# Editing a minibinder against a bacterial nucleotidyltransferase domain protein

The target is a bacterial polymerase beta nucleotidyltransferase domain-containing protein.

Target sequence: MAEGKSAGIEECFGLDARALELIRGVLRRHPEVREVRVFGSRALGRSEDYSDIDLALWGDLKSGLMARIMSELDELPLPYIFDVQAYDAIRHPPLRQHIDEAGKILYEQKSSPLPHRSTVPQPSKLP

Starting binder sequence: SPEDERRARRYRGEIRELLEELEEIYREARRRGSPLAPIIEKYIRFGRGFLAFAEKVEVSDDKFRRVRDILRRFLEKLRAQ

Predicted starting complex, target first:
């Protein structure tokens, strides 16, 4: 079934809205995934005739789950190759720094409200 | 290695054959004004871009296989219609 909408959003990593919806649909099926960022050339806004989509994942990410996610992304009806990495497994400091500084959030799980910054009990007043 | 180079050559051949079939379907789809034409064009550009990239950069067997499978799967869907 052809989707006739062609109003892609270029600031979305060189991906149109339909592609993002499909990618996020895969990620949403896996509650162990808390956050996903795009990094590499697409995070820097440098699109090429051919480039991988580099994804860094945060969460409880066992190796079997990672392989399943990559396979599900590859099966999407999209002409892209995904390079999927667990952020906590990356041991190369320059790569981690790049992801930290230039990585852009593509997906974030809606799980629970952000913790309040000052939720600890206040001490009693002065004696 | 010579064995790695032979496998890479075979993968490139498979991808070219898939692209030739997609290009034929694309020309017919464009002639008929099918809404599939721009979608097919995206897959052709993806495959052509990959082959150009692979001529300049050493590419793993896994990546060749994944690109081939993306194109093959799309072609199969087109033929099932």

All structures and outcomes here are computed predictions, and none has been checked by experiment.

Design 1. Gly49→Val/Lys63→His is predicted to diminish binding sharply. In the starting binder, which remains the working design, Gly49 on helix 2 just grazes target Tyr50, and Lys63 on helix 3 forms a salt bridge with target Asp52. The variant cannot be placed reliably on the target. Valine may crowd the tyrosine, and the mostly neutral histidine may forfeit the bridge, but these effects cannot be separated.

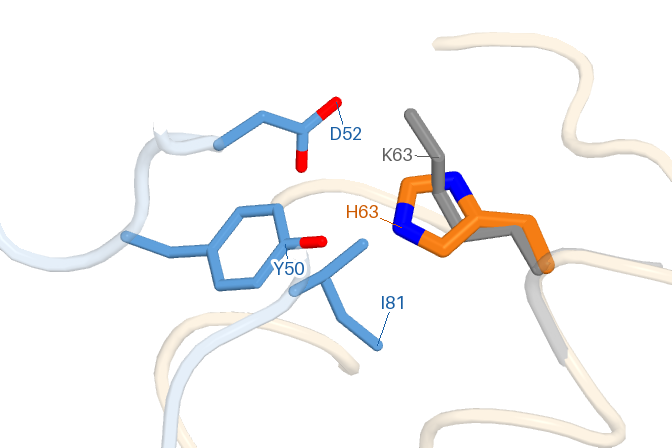
Lys63→His, with the variant laid onto the earlier pose, shows the old side chain in gray, the new in orange, and target Tyr50, Asp52 and Ile81 in blue. These views use one predicted model apiece and draw its polar contacts as dashes; the text goes by what most predictions agree on, which may be fewer bonds.

Design 2. Phe46→Ser greatly diminishes predicted binding. From helix 2, the phenylalanine ring rests against target Tyr50, Pro79, Tyr80 and Ile81. With serine, no dependable complex emerges, probably because a small polar group cannot cover this broad, largely nonpolar patch.

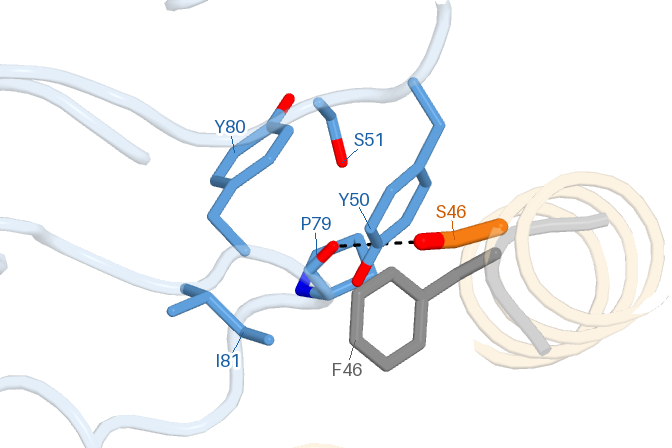
Phe46→Ser is shown with target Tyr50, Pro79, Tyr80 and Ile81.

Design 3. Phe53→Arg is predicted to boost binding, and this becomes the working design. The helix 2 phenylalanine lies against target Tyr50, whereas arginine finds no lasting partner, and binder Phe50 also loses its packing on that tyrosine. The contacts do not explain the gain, although a positive charge may suit this acidic target loop.

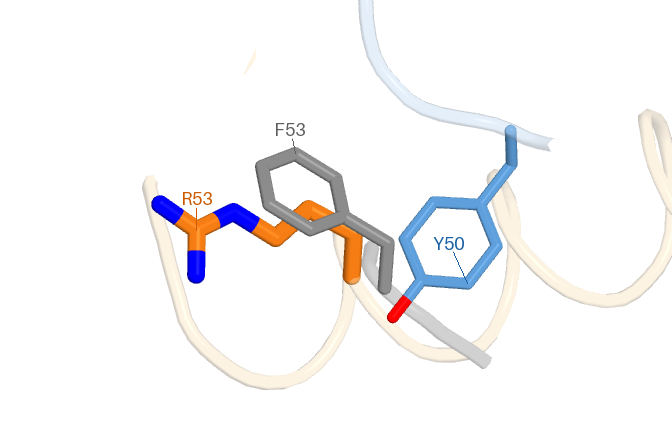
Phe53→Arg is shown with target Tyr50.

Design 4. Together, Phe50→Trp/Ile70→Tyr are expected to diminish binding severely. Beforehand, binder Phe50 only brushes target Tyr50, while Ile70 on helix 3 meets the target strand at Ile81. The variant has no trustworthy pose. Both replacements add bulk, so crowding is plausible, but either could be responsible.

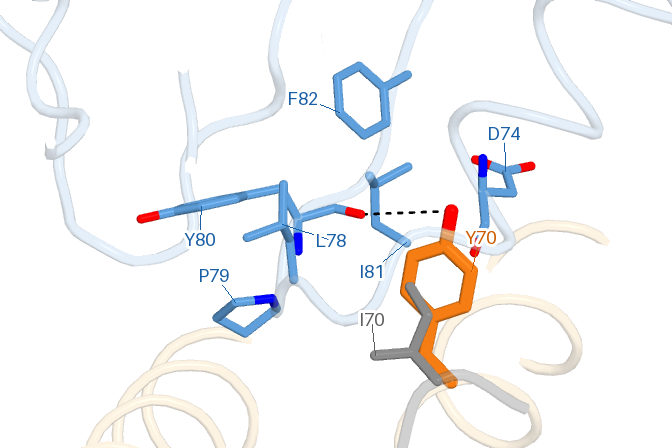
Ile70→Tyr is shown with target Asp74 and Leu78 through Phe82.

Design 5. Tyr43→His diminishes modelled binding. This helix 2 tyrosine lies against target Leu78 and Pro79 and hydrogen bonds to the backbone of target Pro77 and Leu78. Histidine keeps the packing but loses the hydrogen bonds, suggesting that its shorter side chain cannot match the reach of the tyrosine hydroxyl.

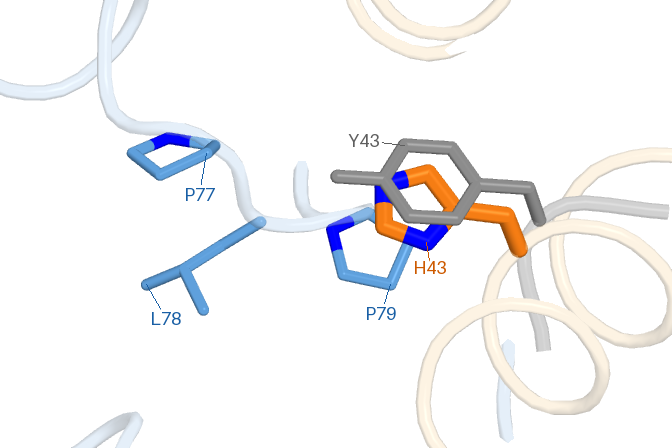
Tyr43→His appears beside target Pro77, Leu78 and Pro79.

Design 6. With Arg66→Leu, binding is predicted to diminish. The helix 3 arginine lies across target Met70 and Ile81, pairs with target Asp74 and hydrogen bonds to the backbone of target Phe82. Leucine holds none of these contacts, and binder Arg73 also loses its bond to the target's Asp74 backbone. The site appears to need arginine's combination of length and a charged tip.

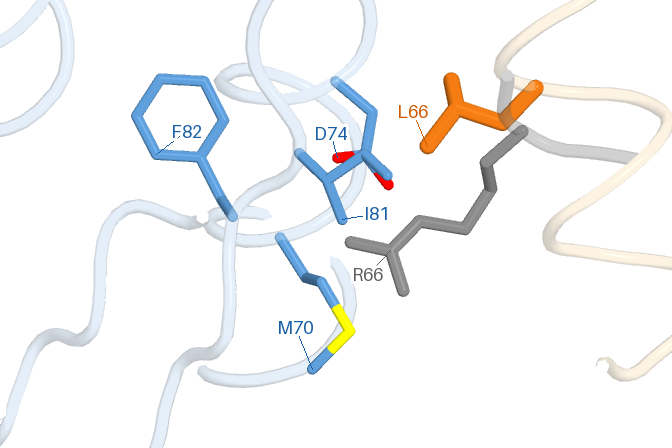
Arg66→Leu appears with target Met70, Asp74, Ile81 and Phe82.

Design 7. Ile70→Arg leaves predicted binding about the same. Isoleucine touches target Ile81, whereas arginine forms a salt bridge with target Asp74, leans on it and on Pro79, and hydrogen bonds to the target backbone at Asp74, Leu78 and Tyr80. Binder Ile39 and Tyr43 gain packing, but binder Val67 leaves target Ile81 and binder Arg73 loses its backbone bond. Gains and losses may cancel, and the working design keeps isoleucine.

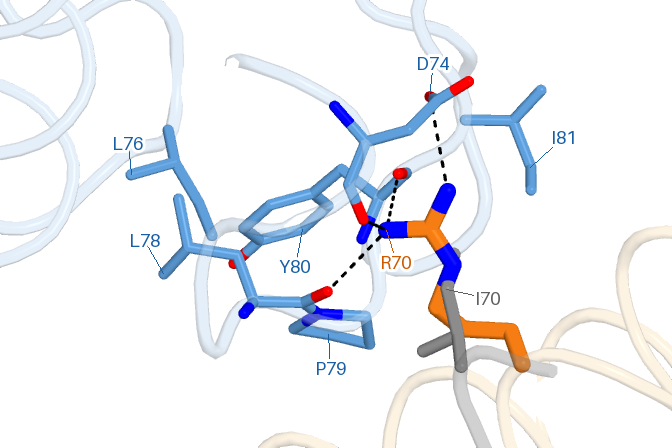
Ile70→Arg is drawn with target Asp74, Leu76 and Leu78 through Ile81.

Design 8. Tyr43→Ser is predicted to diminish binding drastically. Tyrosine's packing and hydrogen bonds along the target loop from Pro77 to Pro79 give way to an uncertain pose. Since histidine retains the packing and costs less, the ring itself probably matters as well as the hydroxyl.

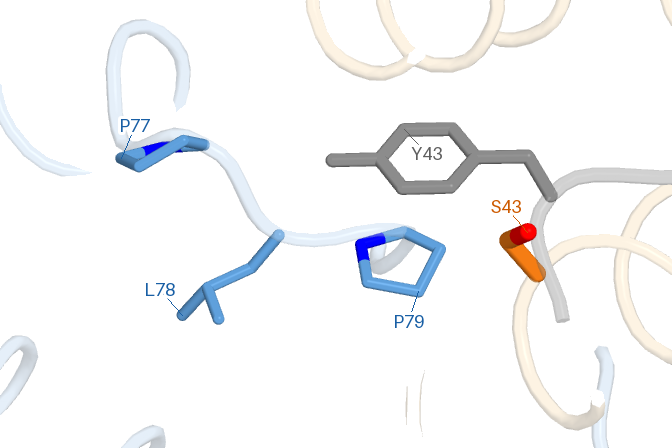
Tyr43→Ser is drawn with target Pro77, Leu78 and Pro79.

Design 9. The charge reversal Lys42→Glu diminishes computed binding. On helix 2, lysine forms a salt bridge with target Asp16 and touches target Pro79. Glutamate keeps only the proline contact, although binder Lys63 gains a bridge to target Asp83. Repulsion from the acidic target surface is a possible cause, on top of any cost of the lost bridge.

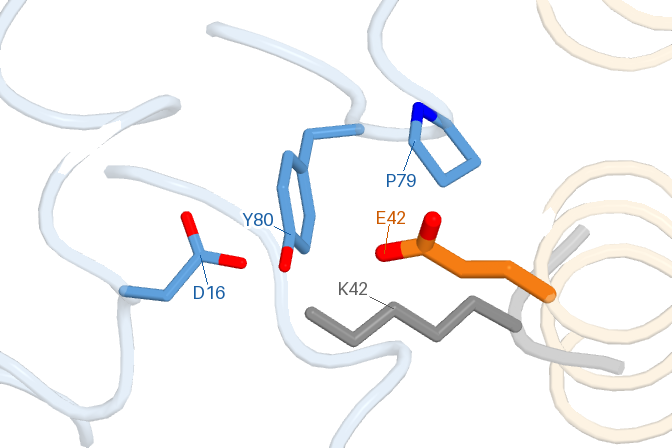
Lys42→Glu is shown with target Asp16, Pro79 and Tyr80.

Design 10. Lys63→Arg makes little difference to predicted binding and is not carried forward. Either side chain pairs with target Asp52, while binder Ile70 slips off target Ile81 in the variant. In this setting, preserving the positive charge seems sufficient.

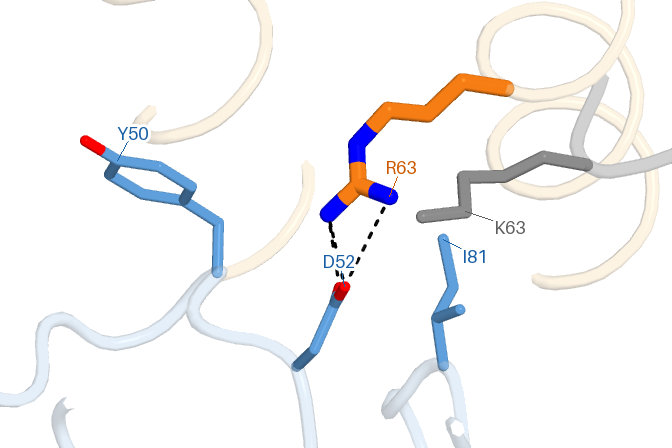
Lys63→Arg is shown with target Tyr50, Asp52 and Ile81.

Design 11. Lys42→Ala/Asp61→Ala is predicted to boost binding, and both edits join Arg53 in the working design. Binder position 42 gives up target Asp16 and Pro79 and settles against target Tyr50, as does binder Arg45. Binder Lys63 adds a salt bridge to target Asp83, while binder Tyr43 loses its bond to target Pro77 and binder Ile70 leaves target Ile81. Position 61, on helix 3, has no persistent contact before or after. The smaller residue at 42 may let helix 2 shift, and removing an aspartate may ease repulsion, but neither edit can be credited alone.

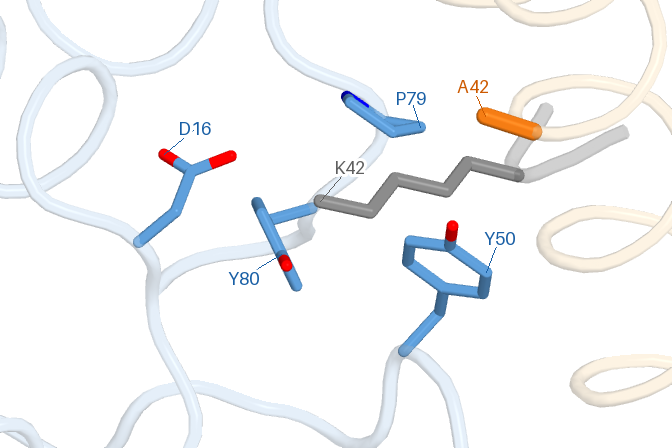
Lys42→Ala appears with target Asp16, Tyr50, Pro79 and Tyr80.

Design 12. After Glu20→Arg, predicted binding is essentially unchanged. Neither side chain at this helix 1 position engages the target, which probably explains why even a charge reversal has so little effect. The working design keeps glutamate.

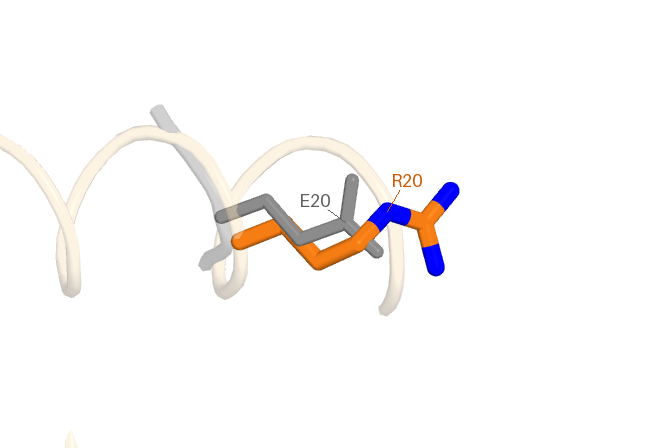
Glu20→Arg is shown with no target residue near enough to draw.

Design 13. Lys63→Arg, applied to the current working design, is predicted to diminish binding. Lysine now bridges both target Asp52 and Asp83, and arginine keeps only the first. Binder Ala42 and Phe46 also lose target Tyr50, though binder Tyr43 and Ile70 recover their earlier contacts. The contrast with design 10 suggests that a conservative edit can become costly once the original residue has more to hold.

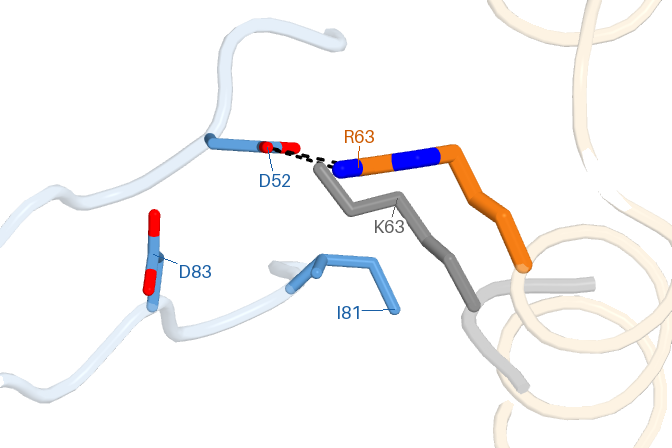
Lys63→Arg appears with target Asp52, Ile81 and Asp83.

Design 14. The pair Tyr43→Trp/Lys63→His diminishes modelled binding. Tryptophan covers target Pro77, Leu78 and Pro79 but lacks tyrosine's bond to the Leu78 backbone. Histidine trades the salt bridges for glancing contact with target Asp52 and Ile81. Binder Ile70 regains target Ile81, but binder Ala42, Arg45 and Phe46 all lose target Tyr50. Each edit removes polar contacts, so either may contribute.

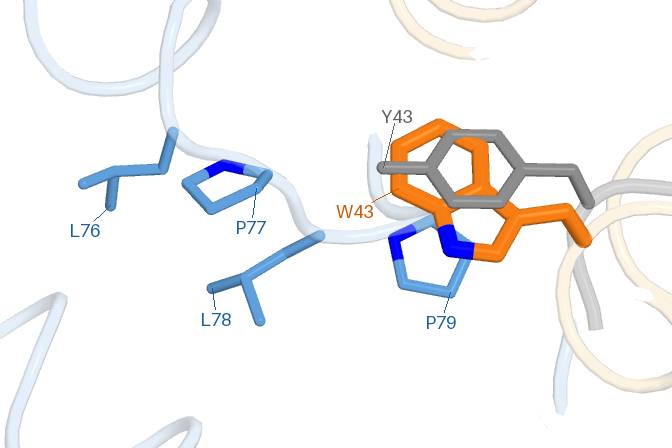
Tyr43→Trp is drawn with target Leu76 through Pro79.

Design 15. Arg66→Pro is expected to diminish binding. Proline retains target Ile81 but loses Met70, Asp74 and Phe82. Binder Ile39 and Tyr43 gain contacts, while binder Ala42 and Arg45 leave target Tyr50 and binder Phe46 leaves target Tyr80. As with leucine, the missing arginine contacts are a likely cause, and proline may also strain helix 3.

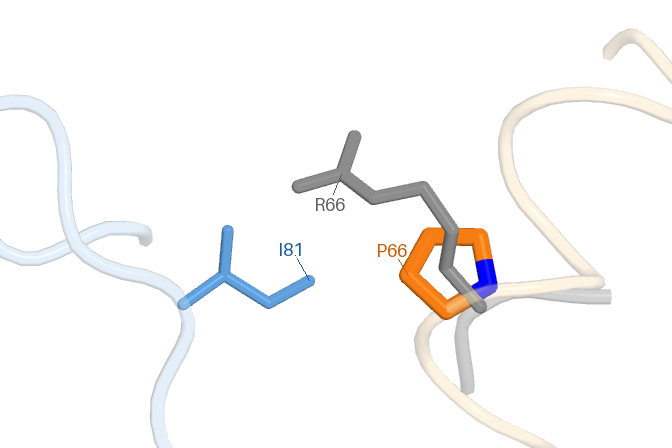
Arg66→Pro is shown beside target Ile81, with the old binder laid onto the new pose.

Design 16. Predicted binding diminishes with Lys63→Leu. Leucine rests on target Ile81 but cannot pair with target Asp52 or Asp83. Binder Arg66 loses its own contact with that isoleucine, while binder Tyr43 regains its bond to target Pro77. Nonpolar packing appears to be a poor exchange for a charge beside these aspartates.

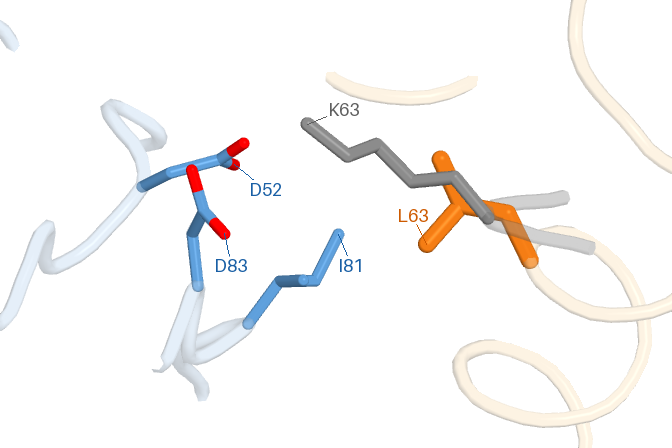
Lys63→Leu is shown with target Asp52, Ile81 and Asp83.

Design 17. Arg66→Asn/Arg73→His is predicted to diminish binding steeply. In the working design, Arg66 spans the target helix at Met70 and Asp74 and the strand at Ile81 and Phe82, while Arg73 bonds to the target's Asp74 backbone and touches its Glu75. The variant yields no reliable pose. Shorter, largely uncharged side chains probably loosen helix 3, though each edit's share is unknown.

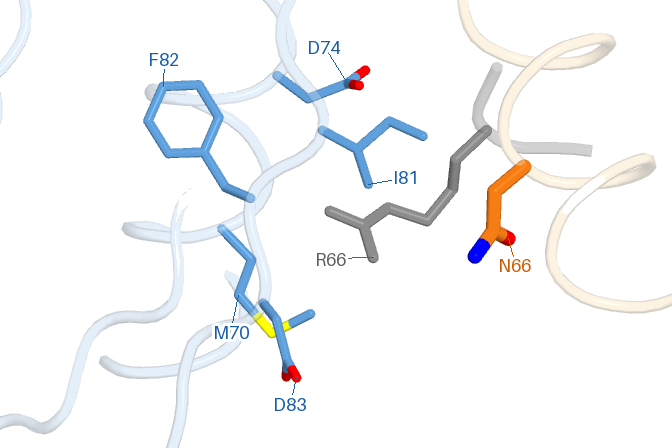
Arg66→Asn appears with target Met70, Asp74, Ile81, Phe82 and Asp83.

Design 18. Phe46→Trp strongly diminishes computed binding. Tryptophan still meets target Tyr50, Pro79, Tyr80 and Ile81, and even adds a hydrogen bond to the Pro79 backbone. However, binder Ala42 and Arg45 lose target Tyr50. The larger ring may disturb its neighbors' fit, although the contacts do not fully explain so large a drop.

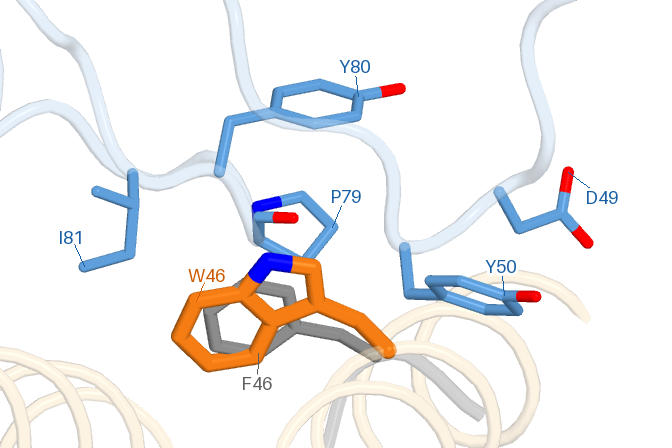
Phe46→Trp is drawn with target Asp49, Tyr50, Pro79, Tyr80 and Ile81.

The best overall is design 11, which carries Lys42→Ala/Phe53→Arg/Asp61→Ala. Its interface is modelled with confidence, and its edits together are predicted to boost binding greatly over the start.

Final binder sequence: SPEDERRARRYRGEIRELLEELEEIYREARRRGSPLAPIIEAYIRFGRGFLARAEKVEVSADKFRRVRDILRRFLEKLRAQ

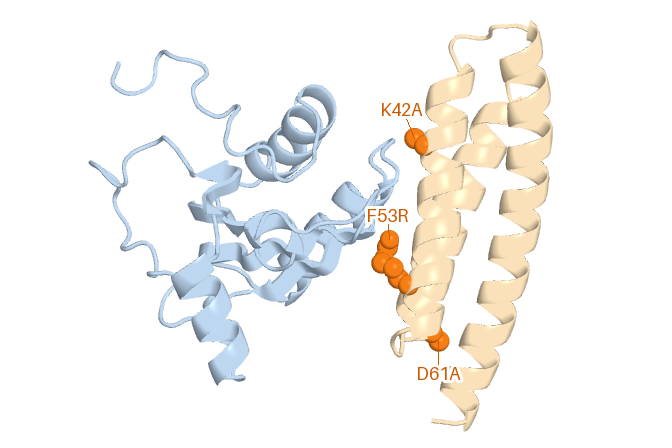
The final complex shows the target in pale blue and the binder in pale orange, with side chains that differ from the start as orange spheres.

The predictions favor a binder with closely fitted aromatic rings on helix 2. Phe46 covers target Tyr50, Pro79, Tyr80 and Ile81, where both serine and tryptophan fare far worse. Tyr43 combines ring packing with a hydrogen bond to the target's Leu78 backbone. At binder position 42, alanine is favored when paired with Ala61, whereas glutamate is disfavored.

Around this core, the predictions favor positive side chains facing the target's acidic residues. On helix 3, Lys63 pairs with target Asp52 and Asp83, Arg66 with target Asp74, and Arg73 lies against target Glu75, while Val67 adds nonpolar contact with target Ile81. On helix 2 of the final model, Arg45 bridges to target Asp49 and Arg53 rests against target Ser51. The changes to avoid are resizing Phe46, shrinking Tyr43, replacing Lys63 or Arg66, and enlarging binder positions 50 and 70 together.